The target is a fasciclin domain-containing protein from an unclassified Polynucleobacter.

Target sequence: MQLQNKVLKMSSSTYEHFEGCVLCGLIDTAISSGIFKIWTKLIKKSEWFQLLDNGGFFTLFIPTDAAFSRVPPEYLQALESNPEELNDFIDHFIVPEFASTKVHNSHYSSIAGDDLLIESNLSGPSVNRVSIKIENIIATNGMIHAVDSIDIFNTKKN

Starting nanobody, numbered sequentially along its chain: QVQLVESGGGLVQPGGSLRLSCVDSRSIFNYNKVNWYRQAPGKERELVAALPKSGSPLYADSVKGRFTISRDNAKNTVYLQMRDLKPEDTAVYYCNLRRPGSRRGVPWGQGTQVTVSS

Predicted starting complex, target first:
Amino acid sequence: MQLQNKVLKMSSSTYEHFEGCVLCGLIDTAISSGIFKIWTKLIKKSEWFQLLDNGGFFTLFIPTDAAFSRVPPEYLQALESNPEELNDFIDHFIVPEFASTKVHNSHYSSIAGDDLLIESNLSGPSVNRVSIKIENIIATNGMIHAVDSIDIFNTKKN
Amino acid sequence: QVQLVESGGGLVQPGGSLRLSCVDSRSIFNYNKVNWYRQAPGKERELVAALPKSGSPLYADSVKGRFTISRDNAKNTVYLQMRDLKPEDTAVYYCNLRRPGSRRGVPWGQGTQVTVSS
């Protein structure tokens, strides 16, 4: 599945708005990409649907639909039927500040409190060793990184 | 156990102001997000405002510009300052917080009633 060329014109060295979604917020940018259908379905049911475009600057680490295809269907069903679990899940993917892949070996805190380490390696940028497939997608109120797995955070490992 | 206690509600005329308080018997440091919700009779509980550990406060469209969420760490208290109150703001208001590791460790409190009536 491919992003529209308009969205993909954003290189890692620039933060220009893409032609096809000029001056779009994070949610509309994610929808227009075409590769975040599962995540956008989840976000629309979450508290963040009205919060993301209502002030503030955020960086989203959004799992692609391919990343979600490796998640058990019953887990997704549980998220969709349990608002508190859904909101806790979404909190893991939102950083309330600018988090560019251009700043090597940087640590950021997600809303959920995860320590997200952004690194560069020979195969490209990563967050907690999960590949960032498309980086630095700019929106009017933030930035999106497309990630290859939902496992960008530490879940309950004590 | 963490126990959040809401207070500061009451009866107020349209255009009036109230300041709600949410007290955490422990420290309010080291939580990820503190939220204010409200629930009007016959409606689902809805998020009104959120205060992340870092970053700017967040507000629902219906209250943006009228409500202000803040915290006083010395008093272990989170506030919701409500201005220009309208009849549609009538609801029971609840605070809730998200701590790393478990959402189930913070049960809902009794809430505080806000009634805006001429």

All structures and binding effects described here are computed predictions, not measurements.

Consider G55P+L58D+Y59F, which is predicted to worsen binding. In the starting binder, L58 rests against target W48, L51 and F58, the Y59 backbone hydrogen-bonds to target N54, and G55 grazes target P96. The mutant cannot be placed reliably. A charged aspartate in that hydrophobic patch is a plausible cause, and the starting design remains the incumbent.

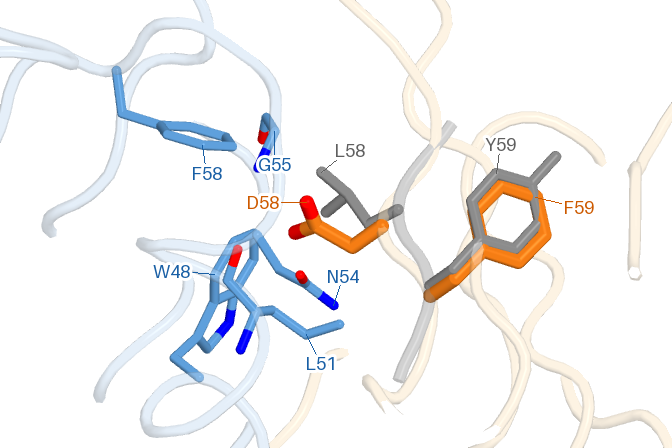
L58D and Y59F overlaid on the earlier pose near target W48, L51, N54 and F58, with old side chains gray, new ones orange and target residues blue. Only one of the repeated predictions is pictured each time, with dashes for its possible hydrogen bonds; a bond that most other predictions lack is treated as absent in the text.

Here's the takeaway for N32L+S54F+R98Y: predicted binding deteriorates. The substitutions remove the binder's N32, which hydrogen-bonds to the backbone of target A112, and its R98, which forms a salt bridge with target D88. They also add bulk near target P96. No dependable pose emerges to show which change matters.

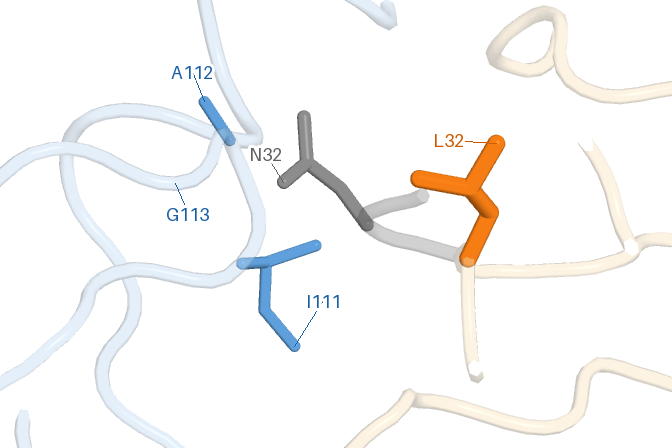
N32L overlaid on the earlier pose beside target I111, A112 and G113.

Once S56Q+R104G+G105R is in place, the binder is expected to hold the target much more tightly. G105 had no steady contact, whereas R105 forms salt bridges with target E47 and D88. Binder R98 gains contacts with target D91, A112 and the D88 backbone, although binder N32 loses its hydrogen bond to A112. Q56 and G104 only brush the target, so better placement of positive charge may explain the gain, but no substitution is tested alone. This mutant becomes the incumbent.

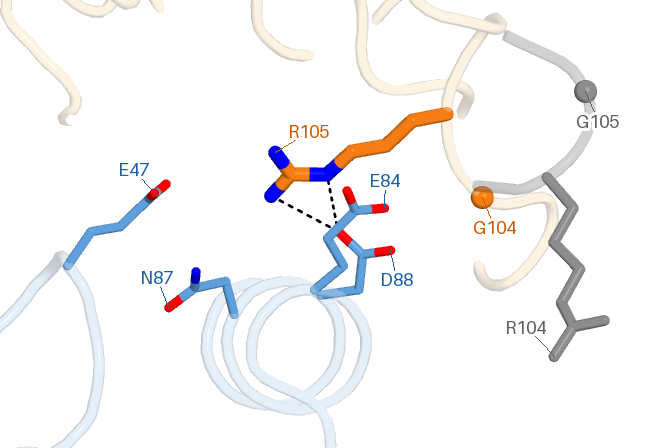
G105R and R104G near target E47, E84, N87 and D88, with the old binder overlaid on the new pose.

Consider N32K+R98Y+R105Y, which sharply worsens modelled binding. Tyrosines replace the arginines that pair with target E47, D88 and D91, while a long lysine replaces the asparagine beside target A112 and G113. The mutant's pose is uncertain, but neutral rings probably suit this acidic surface poorly.

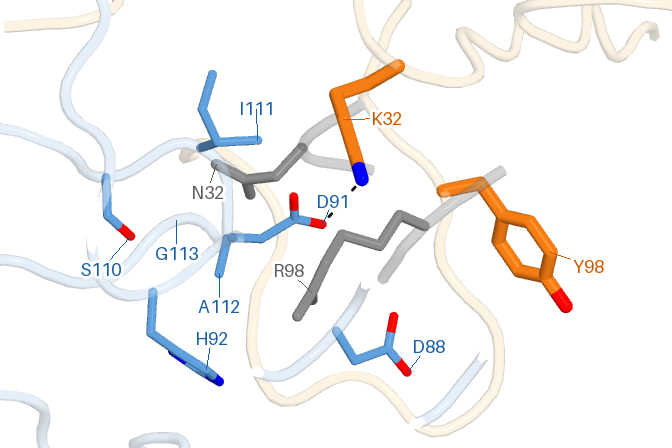
R98Y and N32K with target D88, D91, H92 and S110 through G113.

For N32S, the takeaway is that predicted binding improves greatly. The smaller serine still lies against target A112 but no longer against G113. Binder D61 gains a backbone hydrogen bond to target Q50, while binder K33 and R105 lose their salt bridges to target E47, and binder K64 loses a hydrogen bond to target N54. This mixed exchange does not readily explain so large a gain. N32S joins the incumbent.

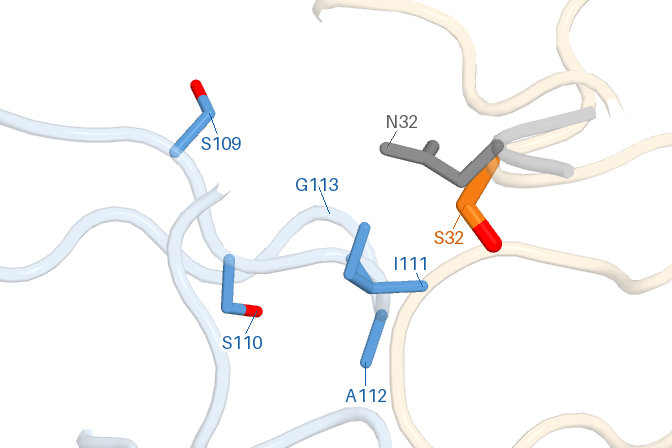
N32S beside target S109 through G113.

With S54Y+L58F+G104S introduced, the binder is predicted to bind far more loosely. In the incumbent, S54 and G104 only skim the target, while L58 nestles against target W48, L51 and F58. Every replacement is larger, so crowding is possible, though there is no trustworthy pose to confirm it.

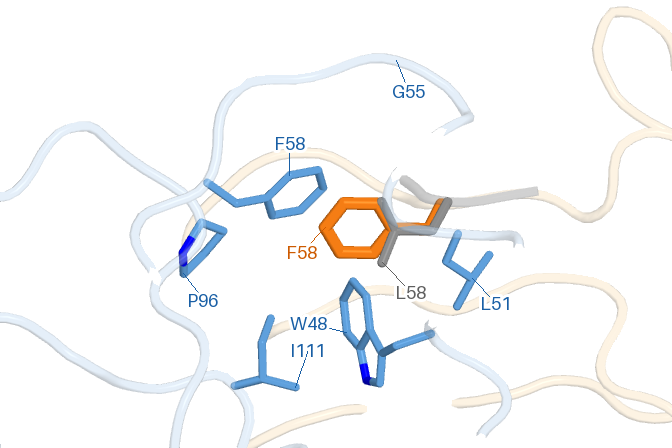
L58F among target W48, L51, F58, P96 and I111.

Consider G104N, which is expected to weaken binding considerably. The glycine lightly touches target D88; the asparagine finds no steady partner, although binder R103 gains a salt bridge to target E85. These contacts do not explain the loss. Glycine may permit a CDR3 backbone shape that other residues adopt less easily.

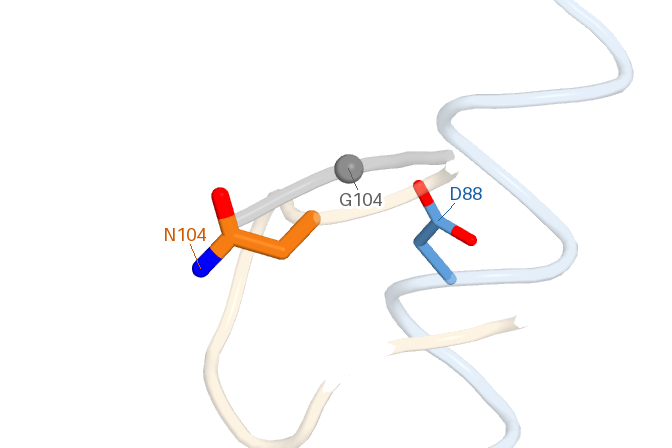
G104N near target D88.

Here's the takeaway for P52R+S54E+G101M: computed binding deteriorates steeply. In the incumbent, P52 sits against target I111, S54 grazes target P96 and S109, and G101 shares a backbone-to-backbone hydrogen bond with target A112. The mutant has no reliable placement. New charges near a nonpolar contact, or bulk where the backbones meet, could each be responsible.

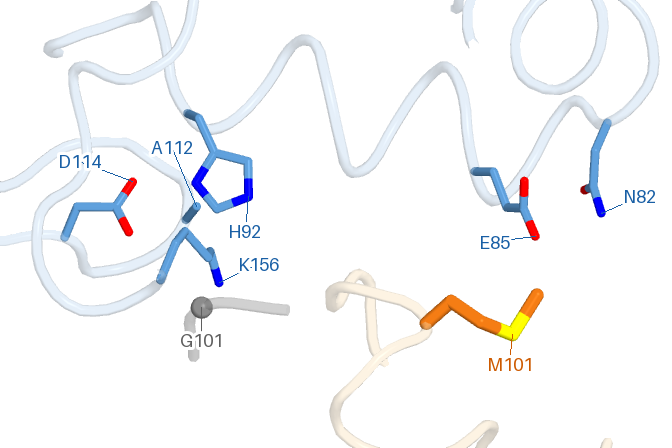
G101M overlaid on the earlier pose near target H92, A112, D114 and K156.

Once L58F is made on its own, the modelled binder holds on much more loosely. Phenylalanine meets the same target residues as leucine, W48, L51 and F58, but the pose shifts. Binder D61 and K64 lose their hydrogen bonds to target Q50 and N54, respectively. The patch appears to select for shape as well as hydrophobicity, with a rigid ring displacing the neighboring contacts.

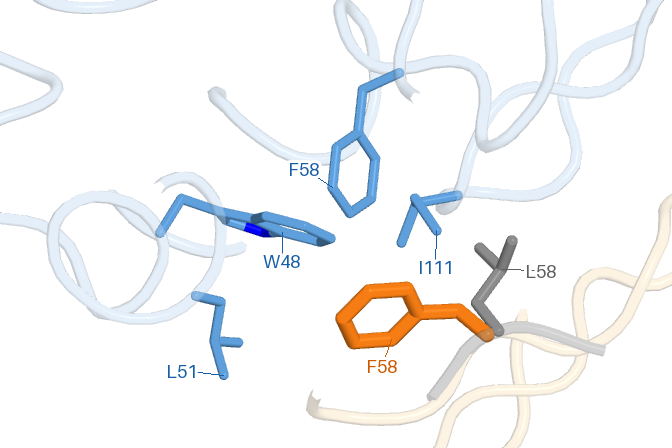
L58F against target W48, L51, F58 and I111, with the old binder overlaid on the new pose.

Consider S102G, which lowers predicted affinity. Serine brushes target H92 and K156, and glycine makes similarly faint contact with target D88, H92 and A112. Binder R105 gains a salt bridge to target E84, but binder R98 no longer presses against target D91. A more flexible loop may support R98 less well.

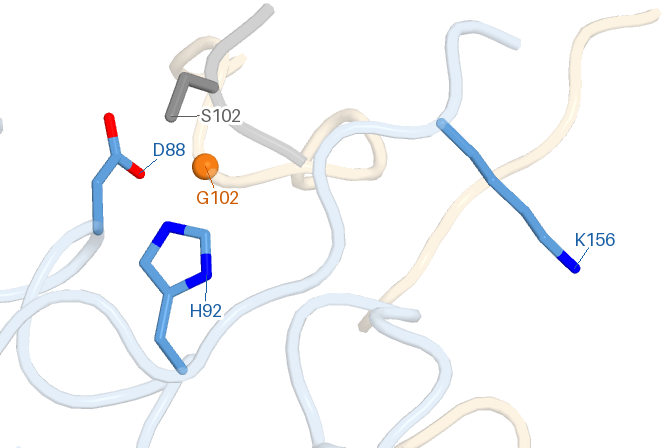
S102G near target D88, H92 and K156.

The takeaway for P52R+S54R+R98Y is a large drop in predicted binding. The binder gives up the proline that meets target I111 and the arginine that pairs with target D88 and D91, and no convincing pose results. Adding arginines in CDR2 apparently cannot make up for those losses.

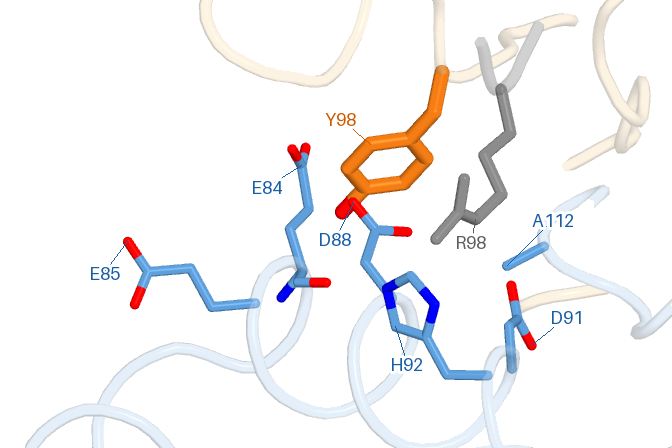
R98Y overlaid on the earlier pose near target D88, D91, H92 and A112.

Once R105H is introduced, the binder is expected to bind more loosely. Arginine lies along target E84 and D88 and forms a salt bridge with D88, whereas histidine offers only a hydrogen bond to D88. Being shorter and mostly neutral, it is probably a poorer partner for these carboxylates.

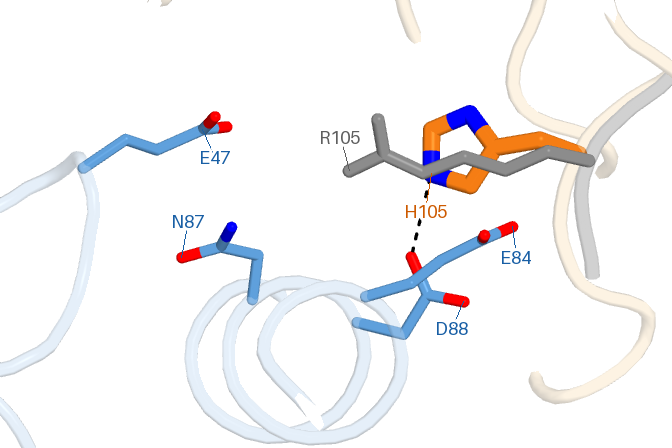
R105H with target E47, E84, N87 and D88.

Consider P52L, which markedly worsens computed binding. Leucine keeps proline's contact with target I111, but the surroundings rearrange. Binder K33 switches its salt bridge from target D91 to E47 and now meets target W48. Binder S32 trades contact with target A112 for a hydrogen bond to the I111 backbone, and binder D61 releases target Q50. Compact, rigid proline may keep these neighbors better aligned.

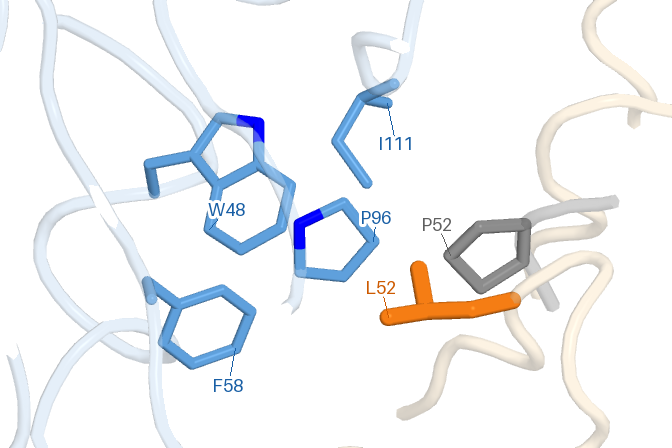
P52L among target W48, F58, P96 and I111.

Here's the takeaway for R98F: predicted binding falls sharply. Arginine forms salt bridges with target D88 and D91, hydrogen-bonds to the D88 backbone and leans on target A112. Phenylalanine merely grazes D88, and binder D61 again loses target Q50. This single substitution suggests that the site needs charge and hydrogen-bond donors, which bulk cannot replace.

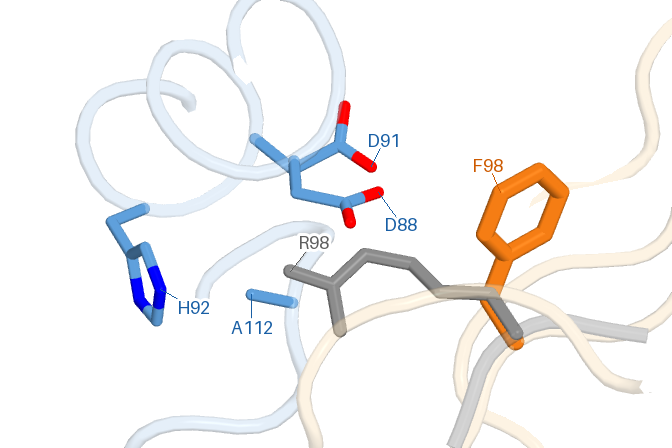
R98F with target D88, D91, H92 and A112.

With R105Y in place, the binder is predicted to bind much more weakly. Tyrosine rests on target D88 and hydrogen-bonds to target D91, but cannot keep arginine's salt bridge. Binder S32 and K33 gain polar contacts with target I111 and E47, while binder D61 loses target Q50 and binder R98 fits less closely against D88. As with histidine, the missing charge is a likely cause.

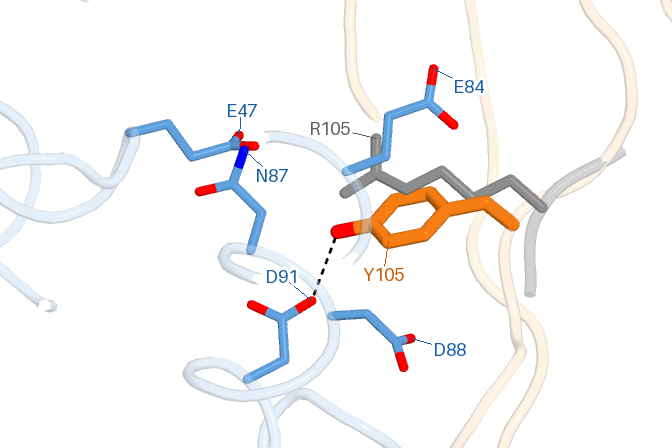
R105Y with target E47, E84, N87, D88 and D91.

The best design overall is the incumbent carrying N32S+S56Q+R104G+G105R. It has a confidently modelled interface and is predicted to bind far better than the start.

Final sequence: QVQLVESGGGLVQPGGSLRLSCVDSRSIFNYSKVNWYRQAPGKERELVAALPKSGQPLYADSVKGRFTISRDNAKNTVYLQMRDLKPEDTAVYYCNLRRPGSRGRVPWGQGTQVTVSS

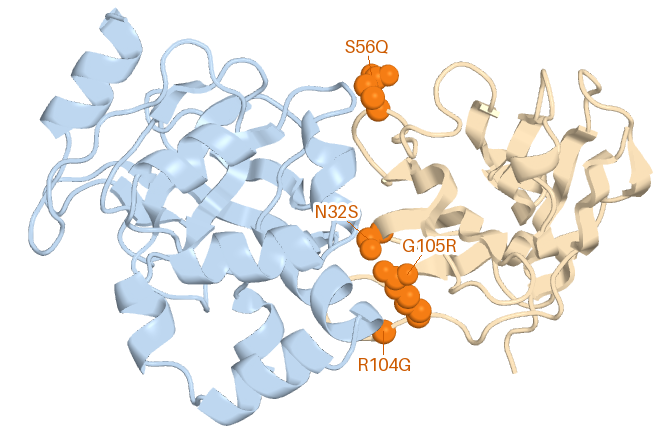
The final complex, with the target pale blue, the binder pale orange and side chains that differ from the start as orange spheres.

Against this target, the predictions favor arginines at binder positions 98 and 105, facing the acidic helix surface formed by target E84, D88 and D91. They favor leucine at binder position 58 against target W48, L51 and F58, proline at 52 against target I111, and a small serine at 32 beside target A112. The binder's CDR3 fares best with S102 and G104 retained and with G101 meeting the target backbone, though G101 is never varied alone. Binder K33, Y37, L47, D61, K64 and W108 supply supporting contacts whose importance is untested.

The predictions disfavor aromatic replacements for either arginine, a ring at position 58, and larger residues at 52 or 104. Aspartate at 58 is also suspect, though seen only in combination. Overall, they favor well-placed positive charge beside hydrophobic contacts of closely matched size.